# Comparing antibody Fv variants against indole-3-glycerol phosphate synthase

The target was indole-3-glycerol phosphate synthase (trpC) from *Aeropyrum pernix*: MRDSFLQKAIASAKDRTSLLEEIAGNCSPKPGRPSLSSSIREWVYRVGGAVIAEYKRCSPSAGAISTLDPVSYVQATRDASAAYSVLTEPNWFCGSIELIPYFARYKPVLAKDFIVSETQIRIAACMGASAALLIMEALTPRELQELAAAASRYGVEVLVETPDASHAVEASRLAPGSIIGVNSRDLKTLRVDYEAMLREVSKAREQLPGEVILVAESGIDSPDKALKAFKAGAQAILVGTAFMKNPQLREKILAELLQIP

The starting Fv, numbered sequentially along each chain: VH: EVQLVQSGAEVKKPGESLKISCKGSGYSFTFYWIEWVRQMPGKGLEWMGEIDPDDDRTKYEKNFKGQVTISADKSISTAYLQWSSLKASDTAMYYCARGTYWDSSPEYAFDIWGQGTLVTVSS VL: EIVLTQSPGTLSLSPGERATLSCRSSESFEYDENYTALHWYQQKPGQAPRLLIYKVSNRFSGIPDRFSGSGSGTDFTLTISRLEPEDFAVYYCMQGYEYPLTFGGGTKVEIK

A model of the two together, with the target as the first chain:
């Protein structure tokens, strides 16, 4: 029997959490962390959509993506970005919790990792993160509820990543007030199904209350794909590899959004 | 050594059911997905869909979804392509192929192909 | 859906000549070649396809070095440096990364 990428990532996260507890001690969440949801809503109001720029040095499928340092990436991206998604997973994404402060001083930060314990959430907030990723496919319903409650206690918002509309609706029920993501990338195969993601975003938008923030994730590498995701009902898009390689893409997306009545 | 062996040619009438097979040998069957590819007479290759034999997850091309069923029996290292009611337009050569994952070279390619199963549907 | 357009439809050449086959994608692939799942297959008459080149430029095991692949962005090329009699076949490009997986329409390399 073959272990999936997700199974390996969860096991690694459990091991890493034990070490994090020993190293971090009793750190407290940084005060004054900006709200991810408020930033998204502000951009939606002003221009009709929000862009979350992901900082990702590696990926399982592509290997090393870029050597661009965090400071240079922020300089190229901050003016058109509502928030940053910062990979903190070290083994497949070449991330670190120590990357968070480089971004948090400018924009809300989503700590992007395989989160399996509240210790990970607390430490991300100690470093300045405004939100944490919870992957619905990685967690039982009870675990999702417990981690979301823990995040609330630390003043950390949650983005729940889901594979489809039915899971998006269930995630909103299990973790009220969370931001909901629909991911075009299959976590087992790492292939992208952009057209399926559009359909599922549209279905989720119809079934979710209008105040629920819906984020389209992965596979968005052109202004046309970004606009289609917003038209399907996403308030924000999360873009990684394409932004790492073409920072001007964000300006093109923004320009397209400003032309929509 | 490493190979995919498909079931023999079929001659059928419209409305009949059919299930063709693809048996893998010489490798760990559940470590790769099985792809199905159609080639209509004189035409190119068309991806129909795939199955991961480890957990039976399937993905279909939109025009084949609902028209065929892809399944697998990992206990005998065999994948299947199945029609409940054949049409004359289903006349084609059908290939199975082994699909690799992101962590195995040649990544995302179809590295081993079955010999094909010719399906002829005529009244 | 990523549409792959191959040209020419037919390439008529003699043994010993250089063949250049084009595959154009409707969408730009990622800038990192390790991310570009663009592959080439050969199909001889009456036979199943076989993998020649994977991820743009990597020769599959057992494939002669007269076969090479190149390209980036939306434009990809298969080159056969000196055609052998067994190379007269149909060649397909395929992308294996984004659903649905898609093949090009094929290029038939035939004897002039």

All structures and binding outcomes here came from computation, not experiment.

## Round 1: heavy W102→N / light N34→S

These replacements were predicted to diminish binding sharply, so the starting Fv remained the template, the best design so far. Heavy W102 in CDR-H3 had rested against target F5, P60, S61 and L190, while light N34 in CDR-L1 only grazed target S61 and A62. The variant could not be placed reliably. Losing the large indole ring was a plausible cause, though neither replacement was tested alone.

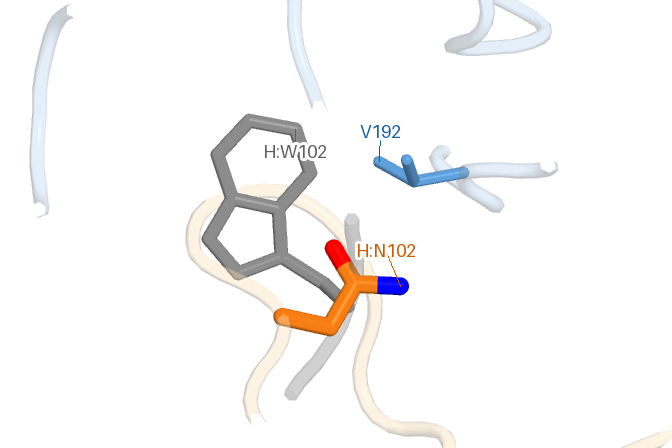
Heavy W102→N, with the old binder overlaid on the new pose, the old side chain in gray, the new in orange and target V192 in blue. Only one of the repeated predictions is pictured each time, with dashes for its possible hydrogen bonds; the text goes by what most predictions agree on, which may be fewer bonds.

## Round 2: heavy D55→Y / light L101→A

Predicted binding fell steeply with this pair, and it was dropped. Heavy D55 in CDR-H2 had formed a salt bridge with target K188, and light L101 in CDR-L3 had lain against target R191. No dependable pose emerged. Removing a complementary charge, shortening a supporting side chain, or both may have been responsible.

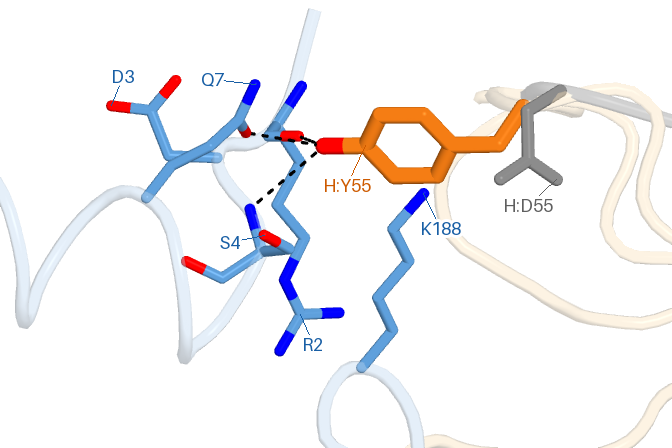
Heavy D55→Y with target R2, D3, S4, Q7 and K188.

## Round 3: heavy K59→R

This CDR-H2 replacement left predicted binding about the same and was not kept. Lysine had formed a salt bridge with target D193, and arginine's broader charged group reached target D186 as well. Elsewhere, light Y31 gained hydrogen bonds to target D221 and K245, but heavy D54 lost its salt bridge to target K188 and heavy Y101 its hydrogen bond to target R2. The gains and losses may have cancelled.

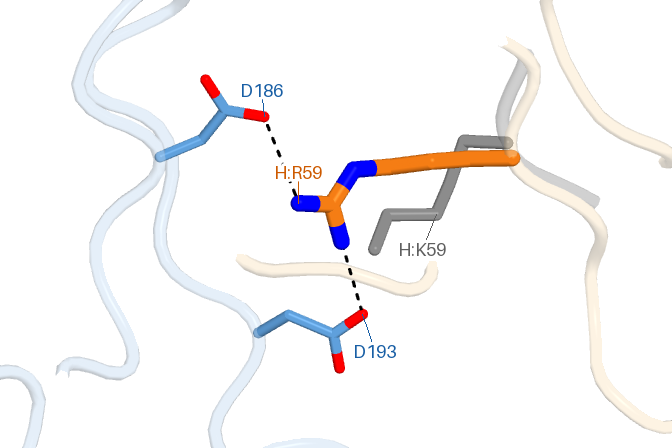
Heavy K59→R with target D186 and D193.

## Round 4: light E27→Q / light N34→G

Together, these CDR-L1 replacements were predicted to boost binding, and the variant became the template. Light E27 had paired with target K225 but also sat near the like-charged target D221. Neutral glutamine gave up both attraction and repulsion, only brushing those residues.

Light G34 stayed in faint contact with target S61 and A62 and also skimmed T241 and K245. Its neighbour, light E33, gained packing and a salt bridge with target R185. Glycine's flexibility may have let the loop settle, but the credit belonged to the pair.

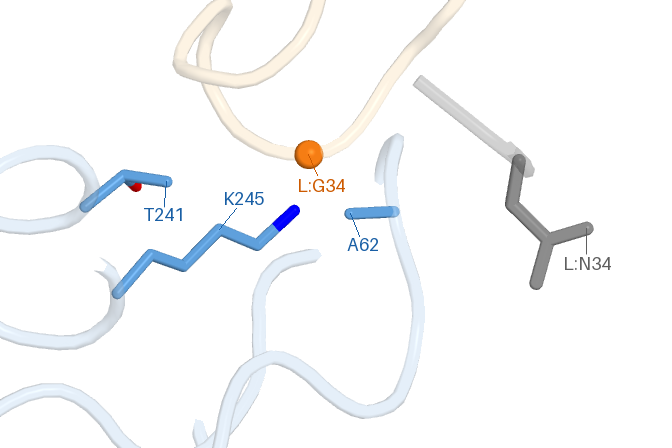
Light N34→G with target A62, T241 and K245, the old binder overlaid on the new pose.

## Round 5: heavy T30→W / light Q27→E

This combination was predicted to diminish binding greatly, and the template stood. Heavy T30 in CDR-H1 had made no lasting target contact, and light Q27 only marginal ones. With no trustworthy pose, the cause was uncertain: tryptophan may have been too bulky, or the restored glutamate may have been repelled by target D221.

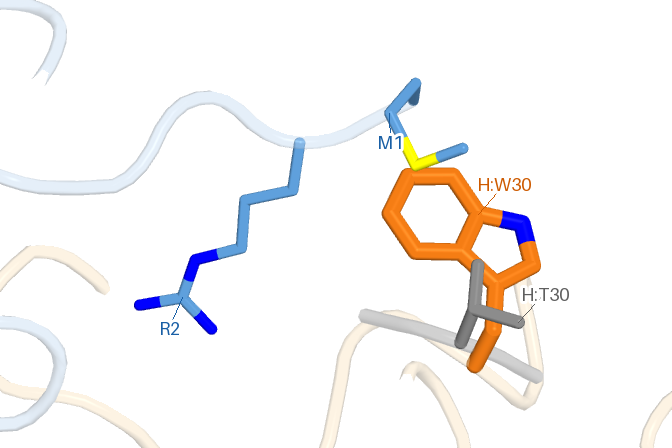
Heavy T30→W with target M1 and R2.

## Round 6: heavy Y108→S / light Q27→E

A large loss of predicted binding ruled out this pair. Heavy Y108 in CDR-H3 had hydrogen-bonded to the backbone of target T189 and leaned on target R191. Serine was probably too short to do either, although the variant's position was unresolved and the glutamate at light 27 could also have contributed.

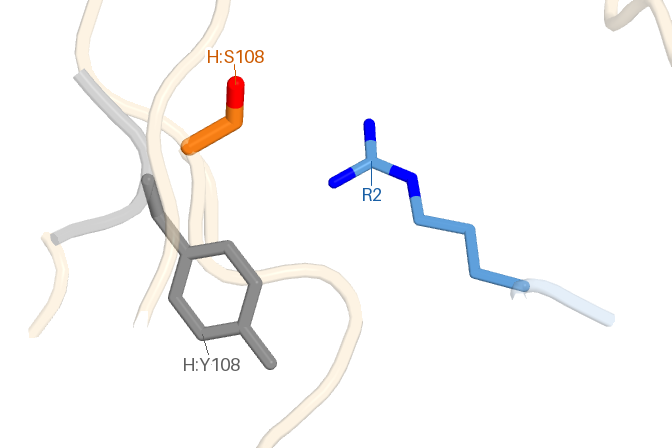
Heavy Y108→S with target R2, the old binder overlaid on the new pose.

## Round 7: heavy W33→N

On its own, this CDR-H1 replacement was predicted to diminish binding severely, and it was discarded. The tryptophan had packed against target T189 and R191, and with asparagine no convincing complex was modelled. A small polar amide apparently could not stand in for a broad aromatic surface against this target loop.

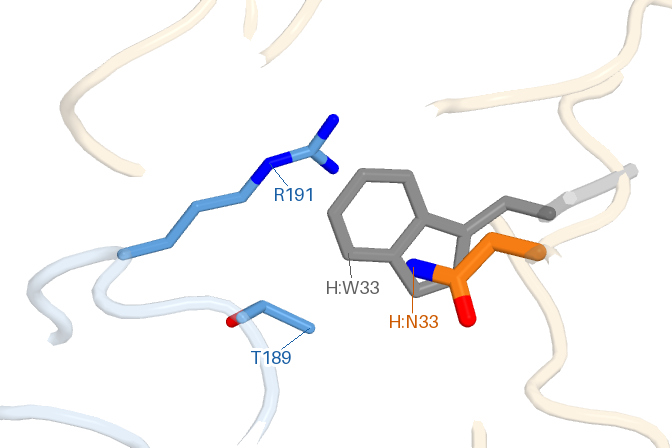
Heavy W33→N with target T189 and R191.

## Round 8: light Q27→E / light D32→R

Computed binding dropped far below the template's with these CDR-L1 replacements, and neither was kept. Light D32 had sat near target D221, so a positive charge there might have seemed helpful, yet no reliable pose resulted. Light Q27→E was common to this round and rounds 5 and 6. That made it a suspect, but it was never isolated, and the starting Fv had formed a modelled interface with glutamate there.

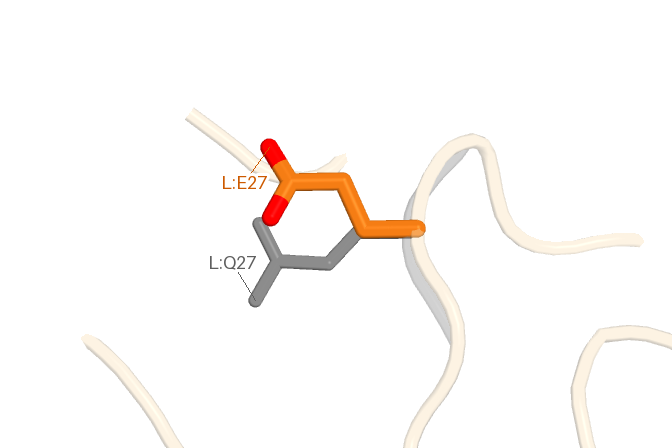
Light Q27→E, the old binder overlaid on the new pose, with no target residue near enough to draw.

## Round 9: heavy R57→Y

Tyrosine at this CDR-H2 position was predicted to boost binding and joined the template. Arginine had formed a salt bridge with target D186 while pressing its positive charge close to target K188. Tyrosine hydrogen-bonded to D186 and packed against both, probably preserving a useful fit without the repulsion.

Heavy W33 and D52 also gained packing against target K188, and heavy K59 paired with target D186. The improvement came despite lost salt bridges from heavy E35 to target R191 and from heavy D54 to target K188.

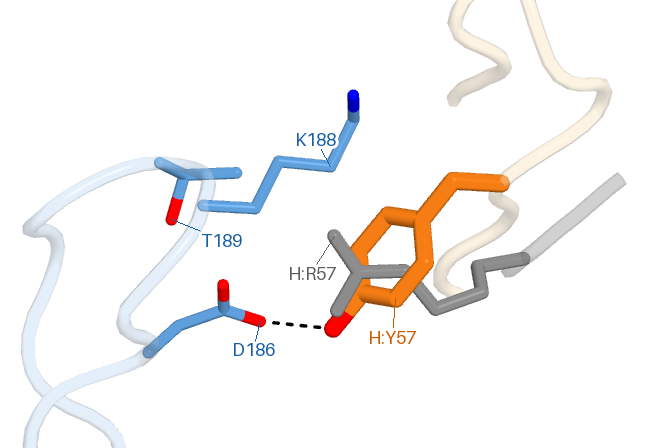
Heavy R57→Y with target D186, K188 and T189.

## Round 10: heavy Y101→A / heavy Y108→E

Replacing both CDR-H3 tyrosines was predicted to diminish binding drastically, so the template kept them. Heavy Y101 had packed against and hydrogen-bonded to target R2, while heavy Y108 had engaged target T189 and R191. The variant had no credible placement. Any attraction between glutamate and target R191 seemingly could not make up for the missing rings.

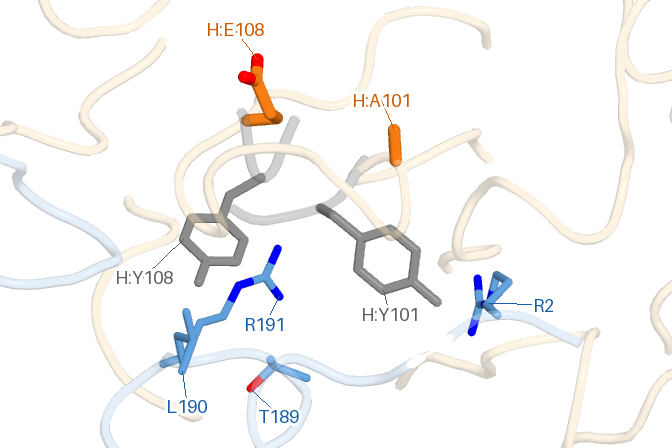
Heavy Y101→A / heavy Y108→E with target R2, T189, L190 and R191.

## Round 11: heavy D55→W / light E98→F

Expected binding hardly moved with this pair, and the template was unchanged. Heavy 55 traded its salt bridge with target K188 for a hydrogen bond to the backbone of target R2 and packing against D3 and S4. In CDR-L3, light 98 stayed against target V192 but lost its salt bridge to target K225.

Heavy W33 and D52 also lost contacts with target K188. The new grip near the target's N-terminus may simply have offset what was surrendered.

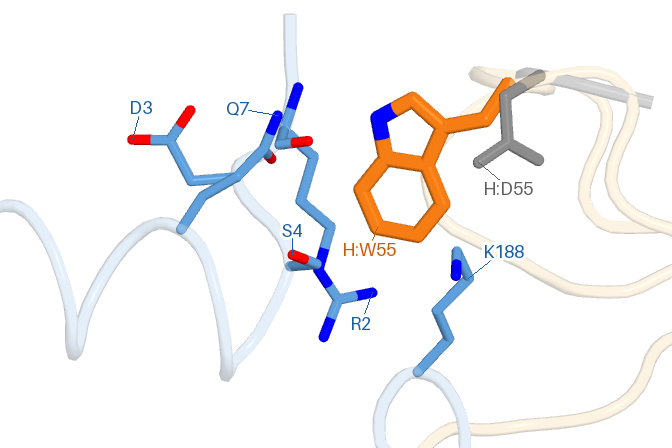
Heavy D55→W with target R2, D3, S4, Q7 and K188.

## Round 12: heavy F31→D / light E98→H

These replacements were predicted to boost binding substantially, and both entered the template. Heavy F31 in CDR-H1 had by then only grazed target R2, and aspartate made no persistent contact. Light E98 had packed against target V192 and paired with K225, whereas histidine merely brushed V192.

Elsewhere, heavy K59 lost its salt bridge to target D193, light Y35 lost packing against target S61, and light D32 came near the like-charged target D221. These contacts did not explain the gain, and neither replacement could be credited alone.

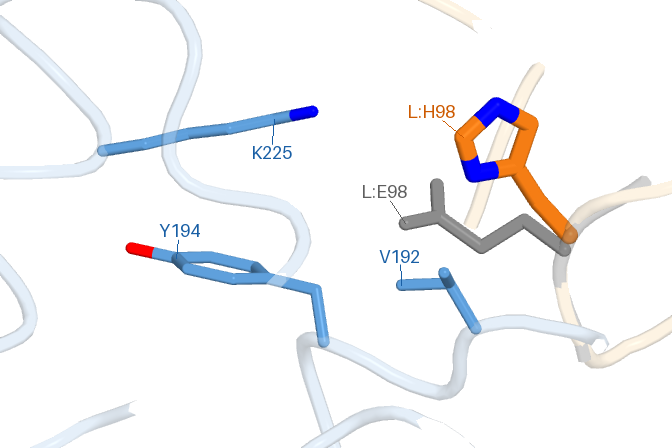
Light E98→H with target V192, Y194 and K225.

## Round 13: heavy W102→V / heavy Y108→W

Predicted binding declined with this CDR-H3 pair, which was set aside. Valine at heavy 102 still met target S61 and L190 but no longer packed against P60. Tryptophan at heavy 108 preserved the tyrosine's contacts with target T189 and R191 and added S61 and L190.

New salt bridges, from heavy K59 to target D193 and heavy D103 to target K8, did not rescue the variant. Lost ring packing against the proline, or extra bulk at heavy 108, may have outweighed them.

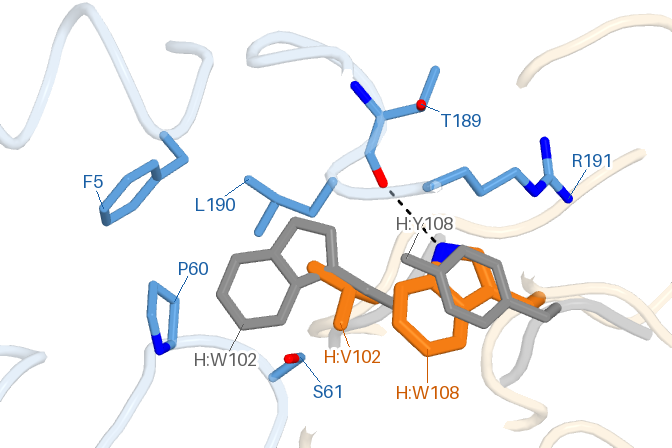
Heavy W102→V / heavy Y108→W with target F5, P60, S61, T189, L190 and R191.

## Round 14: heavy D55→E / heavy W102→N

This pair was predicted to diminish binding and was not carried forward. Glutamate at heavy 55 kept the salt bridge to target K188, although heavy D52 lost its hold on that lysine. Asparagine at heavy 102 only skimmed target P60, S61 and L190, where tryptophan had packed. Reduced nonpolar contact would fit rounds 1 and 13 too, but the longer acid may also have disturbed CDR-H2.

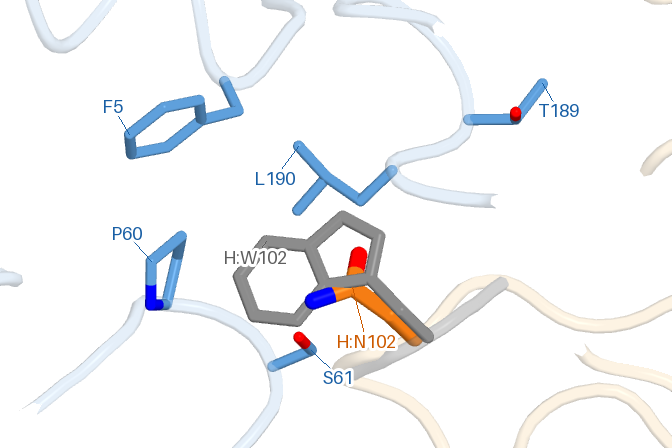
Heavy W102→N with target F5, P60, S61, T189 and L190.

## The final design and what the predictions favored

The round 12 variant was the best overall, with a confidently modelled interface and far better predicted binding than the start. It carried heavy F31→D / heavy R57→Y / light E27→Q / light N34→G / light E98→H.

Final sequence: VH: EVQLVQSGAEVKKPGESLKISCKGSGYSFTDYWIEWVRQMPGKGLEWMGEIDPDDDYTKYEKNFKGQVTISADKSISTAYLQWSSLKASDTAMYYCARGTYWDSSPEYAFDIWGQGTLVTVSS VL: EIVLTQSPGTLSLSPGERATLSCRSSQSFEYDEGYTALHWYQQKPGQAPRLLIYKVSNRFSGIPDRFSGSGSGTDFTLTISRLEPEDFAVYYCMQGYHYPLTFGGGTKVEIK

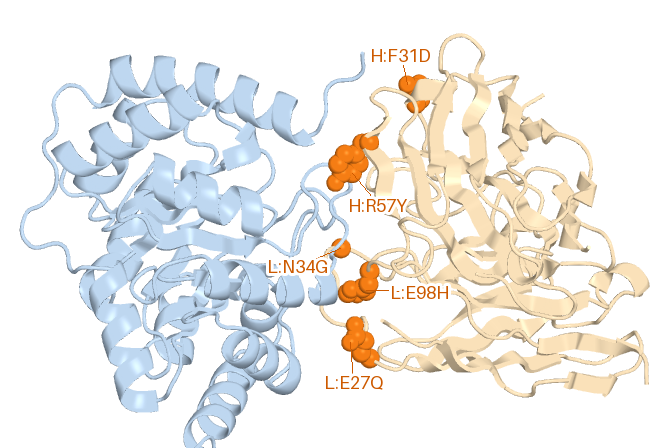
The final complex, with the target in pale blue, the binder in pale orange and side chains that differ from the start as orange spheres.

The predictions favored a binder built around the target loop from R185 to D193. Acids met its positive charges: heavy E50 at target R191, heavy D52 and D55 at K188, and light E33 at R185 and nearby K56. Aromatic heavy W33, Y57 and Y108 packed along the loop, with light L101 against target R191. Light G96, Y97 and Y99 supplied backbone hydrogen bonds to target R191 or V192. Around this core, heavy W102 covered target P60, S61 and L190, heavy Y101 met R2, and light Y31 lay against D221, A242, K245 and N246.

Single replacements gave the clearest preferences: tryptophan over asparagine at heavy 33, and tyrosine over arginine at heavy 57, beside target K188. Paired replacements more tentatively favored keeping heavy W102 and Y108, combining light Q27 with G34, and combining heavy D31 with light H98. The predictions argued against shrinking the central aromatic side chains, returning an acid to light 27 near target D221, or assuming that added salt bridges would boost binding.